Side-chain edits to a minibinder against a prophage protein

The binder covered a mixed surface of the prophage protein, where strands and their neighbouring loops presented hydrophobic side chains among polar and charged ones. All structures and outcomes here were predicted by a model, and none was measured.

Target: MSEISVGGVALASPVEISINNEIIWSSSTGRSASGLMTGDVIAEKRTFSIKWGIITEAERNLIKSKLVAGFFTANILGQSITGYRGTITETVMGRLSDGVTYYNGLSVSIIEQ

Starting binder, 65 residues: DDEYALLFFRTMAENGRATKEEFKKVEKAFGSKDDFEKAFKKFLKKNNYTIEEKDGKYYFKNKLQ

Here is the predicted structure of the unmutated complex.
């Protein structure tokens, strides 16, 4: 079972996935003059921060082709999410003796809609 | 030893983590599992790393830290 798939297509295994669970409060939420938290919870949303280690150019191209600008569906650690991505960062490692170009440190956040 | 294979070792150690897929990529460059293991153990000792496996990932720990 792949750790991440997008649109049902498995991607290379990341070296790290972290999850941020954010509570979205109503705009009227805040501390009263007495210091009490008041307001309403609107939702709880997930952000997945994903980092890959060393990947081939083919693996990198697949990742970028699936993490399109806009909204997409993903399964991350068995969790289904409809979301969007932030900035993709990556470093070209180089072409090695096997004739393959490698990338290192590709990272992205996938944010629940 | 392959200079590019040593680059893989350094890169994985600098990342602090590696996948099994990353190790397989480096192993192929050595031509044999025994040569790969000898080179990797030498790298770990020279650079004072230990390695732990958890959930299919490998974590690099510096003994001096």
């Amino acid at each position: 079972m792949s750790e991440i798939s997008v649109g049902g297509v498995a991607l290379a295994s990341p070296v790290e996935i972290s999850i941020n669970n954010e509570i979205i409060w109503s705009s009227s939420t805040g501390r009263s003059a007495s210091g009490l938290m008041t307001g309403d919870v609107i939702a709880e949303k997930r952000t997945f921060s994903i980092k890959w280690g060393i990947i081939t150019e083919a693996e990198r191209n697949l990742i970028k082709s699936k993490l399109v600008a806009g909204f997409f569906t993903a399964n991350i650690l068995g969790q289904s999410i409809t979301g969007y991505r932030g900035t993709i960062t990556e470093t070209v490692m180089g072409r090695l003796s096997d004739g393959v170009t490698y990338y290192n440190g590709l990272s992205v956040s996938i944010i629940e809609q | 030893d392959d200079e590019y294979a040593l680059l893989f070792f350094r890169t994985m150690a600098e990342n602090g983590r590696a996948t099994k897929e990353e190790f397989k990529k480096v192993e192929k460059a050595f031509g044999s599992k025994d040569d790969f293991e000898k080179a990797f153990k030498k790298f770990l000792k020279k650079n004072n790393y230990t390695i732990e496996e958890k959930d299919g990932k490998y974590y690099f720990k510096n003994k001096l830290q």

The binder's first helix lay against target Ile54, Met93, Leu96 and Tyr102, its second helix ran beside target Gly53 to Ile55, and its strands met target Ser13 to Glu16. Each mutant was made from, and compared with, the best design so far, called the template.

1. R17H was a far poorer predicted binder. In the binder's first strand, Arg17 had rested on target Val15 and Glu16 and formed a salt bridge with the latter. With histidine, the model could not place the binder reliably, perhaps because the shorter, mostly neutral side chain lacked arginine's reach and charge.

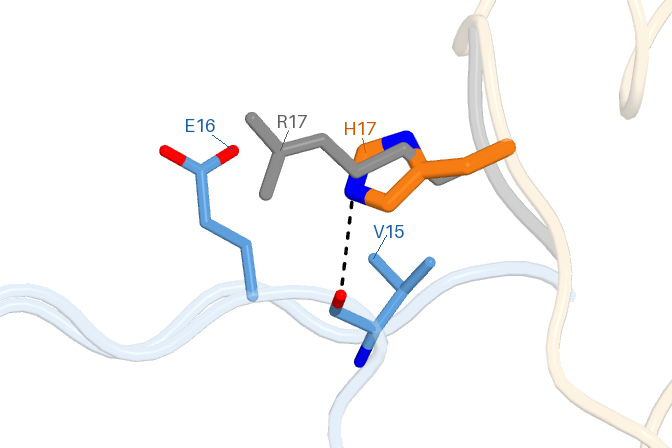
R17H near target Val15 and Glu16, with the old side chain gray, the new one orange and target residues blue. In every panel, a dashed line is a polar contact in that particular model; only those that persist from model to model count as bonds in the text.

2. K57P ranked lower. Lys57, in the binder's third strand, had paired with target Glu3, hydrogen-bonded to the backbone of target Pro14 and touched target Val15. Proline kept none of this, presumably for want of a long, charged side chain, and contacts elsewhere were rearranged.

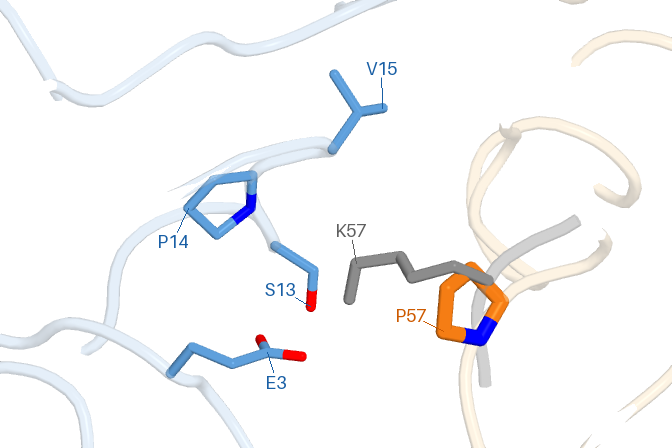
K57P with target Glu3, Ser13, Pro14 and Val15.

3. F8M was a better predicted binder and became the template. In the first helix, methionine met the same target residues as phenylalanine: Ile54, Met93, Leu96 and Tyr102. Its flexible chain may have fitted this hydrophobic patch more comfortably than a rigid ring. Binder Asp1 gained contact with target Leu96 and hydrogen bonds to target Ser97. Meanwhile, binder Asn15 lost its hydrogen bond to target Asn104, Arg17 its salt bridge, and Lys25 its contact with target Tyr102.

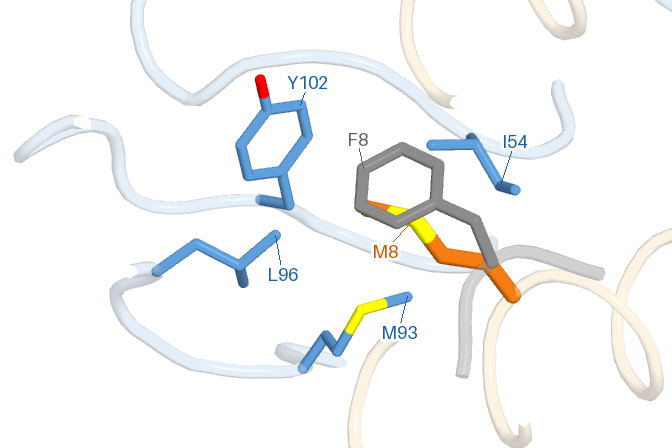
F8M among target Ile54, Met93, Leu96 and Tyr102.

4. N15D+T19P+K25R was far inferior by the score. In the template, Asn15 of the first helix hydrogen-bonded to target Lys51, and Thr19 of the first strand lay on target Ser13 and Val15. Lys25, in the second helix, bonded to the backbone of target Ile54 and paired with target Glu59. No dependable complex emerged, and this mutant alone could not separate the three edits.

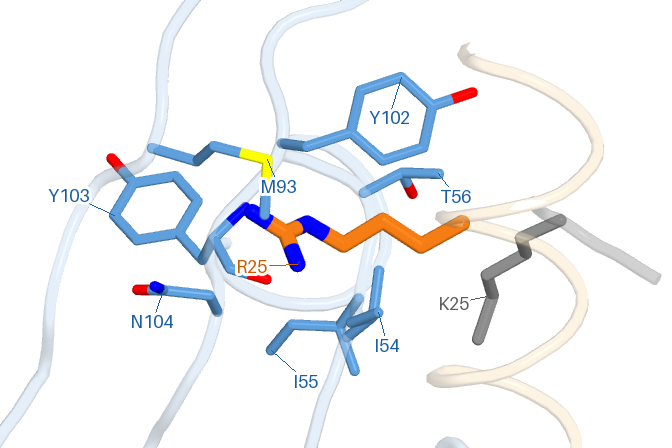
K25R, overlaid on the template's pose, near target Ile54, Thr56 and Tyr102.

5. K57A was expected to reduce affinity. Alanine gave up the salt bridge to target Glu3 and the contact with target Val15. Binder Arg17 traded its packing for hydrogen bonds to the target backbone, evidently without making up the loss. Since alanine fell short as proline had, the missing lysine seemed a likelier cause than backbone strain.

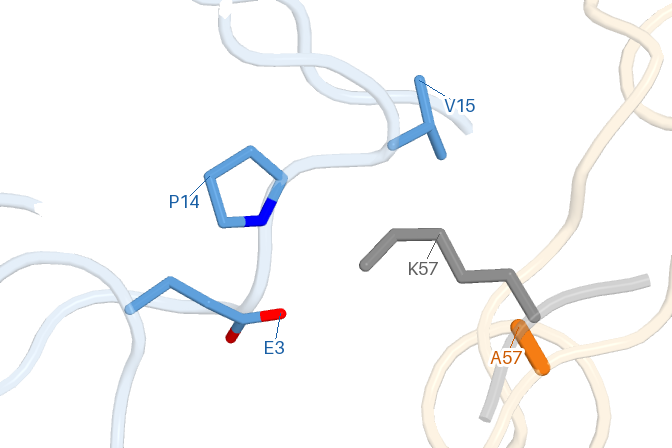
K57A with target Glu3, Pro14 and Val15.

6. D1Y+E21D+K57H ranked far lower. At the binder's N-terminus, tyrosine lost the hold that Asp1 had on target Leu96 and Ser97. In the second helix, shortening Glu21 removed a faint contact with target Ser13, while His57 only grazed target Glu3. The lost polar bonds at positions 1 and 57 probably contributed, in unknown shares.

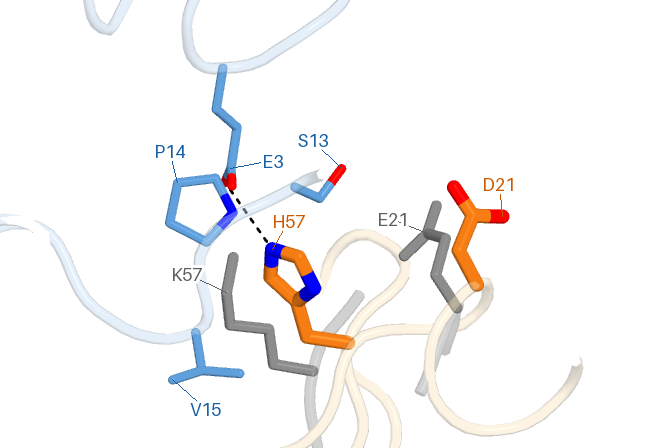
K57H and E21D with target Glu3, Ser13, Pro14 and Val15.

7. R17L made a much poorer predicted binder, with no convincing placement on the target. In this template Arg17 lay against target Val15 and Glu16 without a salt bridge, so that bond could not explain the drop. Arginine's length or overall charge may have mattered, since neither leucine nor histidine could stand in.

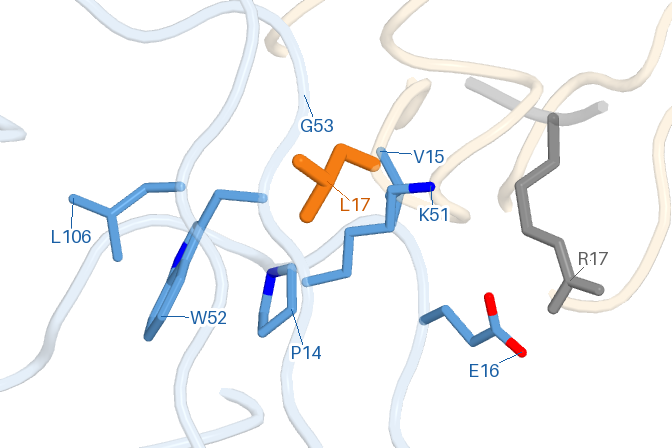
R17L, overlaid on the template's pose, near target Val15, Glu16 and Lys51.

8. M8K+A18M+E22A was expected to reduce affinity sharply, and the binding mode became uncertain. Lysine brought a charge to the hydrophobic patch under Met8, and methionine added bulk where Ala18, in the first strand, had brushed target Val15. Alanine truncated Glu22 of the second helix, which had lain on target Gly53 and Ile54 and hydrogen-bonded to the latter's backbone. Any of these could have been costly.

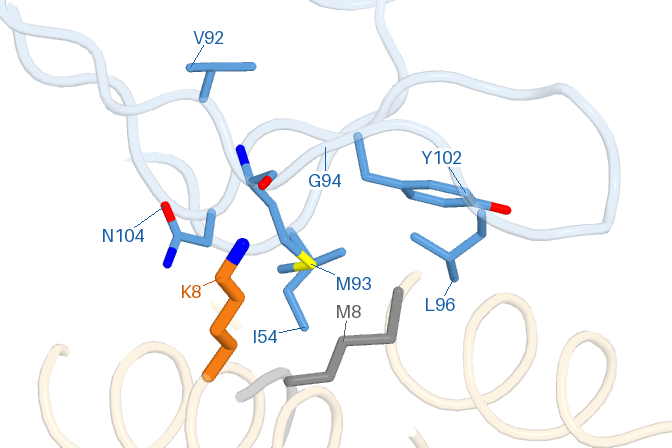
M8K, overlaid on the template's pose, among target Ile54, Met93, Leu96 and Tyr102.

9. L7N+M12V+E22H was much inferior by the score. In the first helix, Leu7 had covered target Met93 and Met12 had touched target Ile54. Making one polar and the other shorter plausibly thinned the hydrophobic contact, while histidine replaced the Glu22 carboxylate. The model settled on no reliable arrangement.

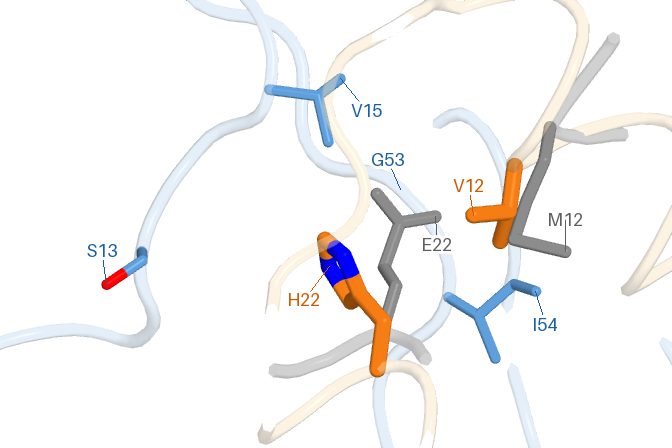
E22H and M12V with target Ser13, Val15, Gly53 and Ile54.

10. E22V+K25L+K57M ranked far below the template and yielded no trustworthy complex. All three new side chains were hydrophobic. They could supply neither the hydrogen bonds from binder Glu22 and Lys25 to the target Ile54 backbone nor the salt bridges to target Glu59 and Glu3, a likely collective cause.

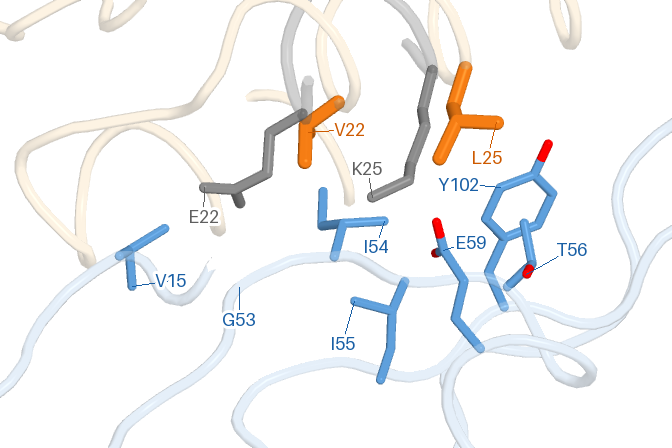
K25L and E22V near target Gly53, Ile54, Ile55 and Glu59.

11. With D1E+T11V+E22L, predicted affinity fell steeply, and the binder's position was unresolved. Glutamate lengthened the side chain that bonded to target Ser97. In the first helix, Thr11 had touched target Ile54 and hydrogen-bonded to target Asn104; valine kept its shape but lacked the hydroxyl. Glu22 was again replaced, though never by itself, so its importance remained an inference.

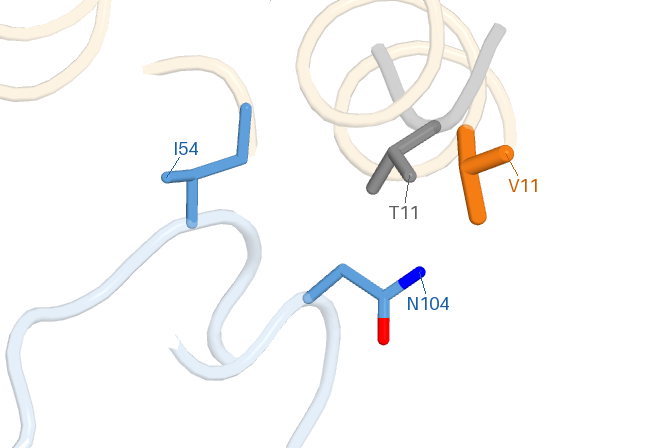
T11V, overlaid on the template's pose, with target Ile54 and Asn104.

12. R17H+K25E+V26A was a far poorer predicted binder, without a credible docking. R17H had already been damaging alone on the starting design. In addition, Glu25 would face target Glu59 with a like charge, and alanine shortened Val26, which had skimmed target Ile54 from the second helix.

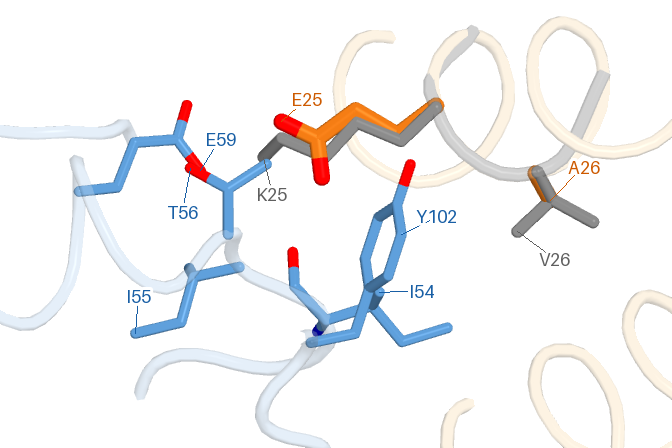
K25E and V26A, overlaid on the template's pose, near target Ile54, Glu59 and Tyr102.

13. T19P+K25R+D35L ranked higher and became the template. Pro19 kept the contacts with target Ser13 and Val15 and added target Pro14. Arg25 preserved lysine's backbone hydrogen bond and salt bridge while also lying along target Ile55, Thr56 and Glu59. Position 35, in the third helix, had no stable target contact before or after. Elsewhere, binder Glu21 gained hydrogen bonds to target Ser13 and binder Asn15 reached target Val15, while Asp1 and Lys57 each lost some packing. Broader contact may explain the gain, though no edit was isolated. Mutant 4 shared two of these edits, which cast suspicion on N15D, unless D35L made the difference.

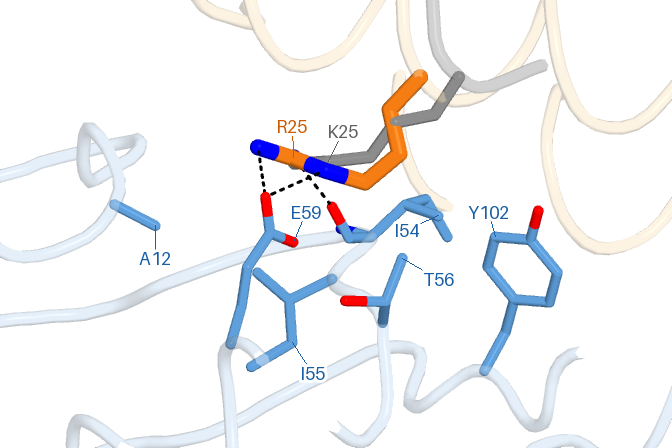
K25R with target Ile54, Ile55, Thr56 and Glu59.

14. L44A was far inferior by the score and left the complex poorly defined. Leu44, in the third helix, had no persistent contact with the target, so the interface offered no explanation. The leucine may have supported the binder's own fold.

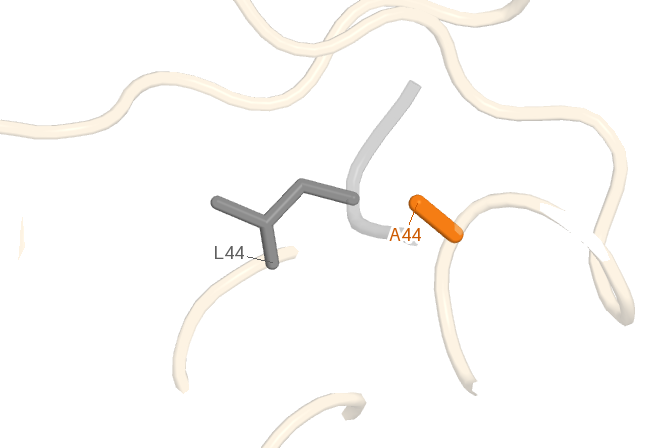
L44A, with no target residue close enough to be drawn.

15. M8L was expected to reduce affinity. Leucine still met target Ile54 and Met93 but no longer target Leu96 or Tyr102, and binder Asp1 let go of target Ser97. Hydrophobicity alone seemed insufficient: the branched leucine apparently lacked the reach of methionine or phenylalanine.

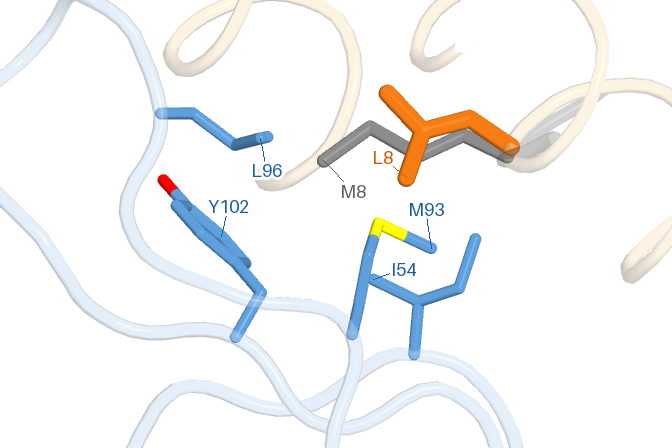
M8L among target Ile54, Met93, Leu96 and Tyr102.

16. Y4E+R10Q+N15D ranked much lower, with no secure placement of the binder. All three edits were in the first helix. Glutamate replaced a ring that had covered target Met93, Gly94 and Leu96, whereas Arg10 had made no lasting target contact. Aspartate might have been expected to suit target Lys51, yet both mutants carrying it fared badly. Together the edits made the helix more negative, and none could be singled out.

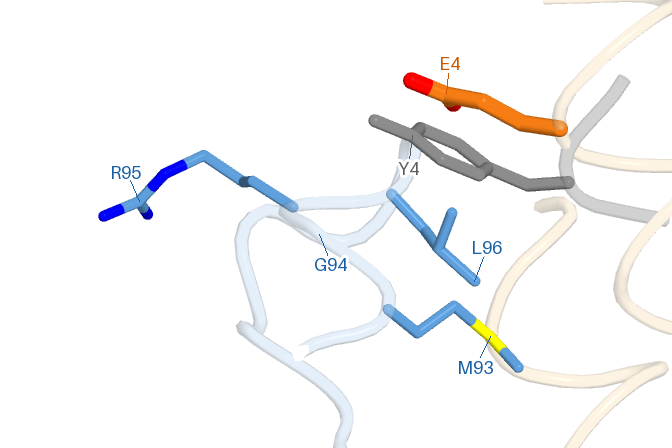
Y4E with target Met93, Gly94, Arg95 and Leu96.

The best design was mutant 13, carrying F8M+T19P+K25R+D35L. It ranked far above the start, and its interface was predicted with confidence.

Final binder: DDEYALLMFRTMAENGRAPKEEFKRVEKAFGSKDLFEKAFKKFLKKNNYTIEEKDGKYYFKNKLQ

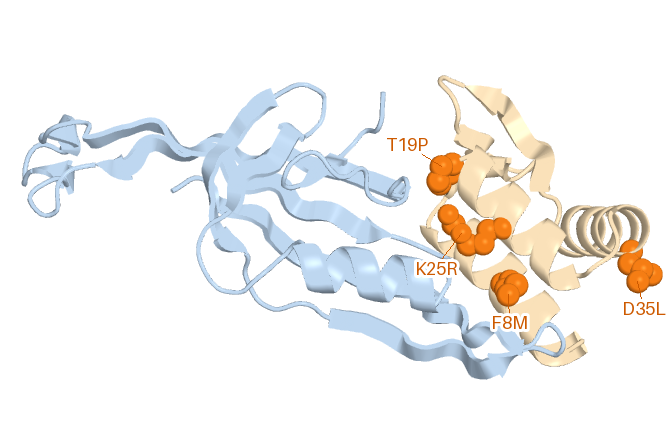
The final complex, with the target pale blue, the binder pale orange and side chains that differ from the start as orange spheres.

Against this target, the predictions favored a hydrophobic centre ringed by polar bonds. The clearest preferences were for binder Met8, flexible and long enough to span target Ile54, Met93, Leu96 and Tyr102; Arg17 over target Val15; Lys57 opposite target Glu3; and Leu44 away from the interface.

Combined edits gave weaker support for the other binder positions. They favored hydrophobic cover from Tyr4, Leu7 and Pro19, and a long, positive side chain at 25 facing target Glu59. They also favored keeping the hydrogen bonds from Asp1 to target Ser97, Asn15 to target Lys51 and Glu22 to the target Ile54 backbone, along with threonine at 11. The changes to avoid, by these predictions, were shortening or neutralizing the basic side chains, putting charge on the hydrophobic patch, and making the polar rim greasy.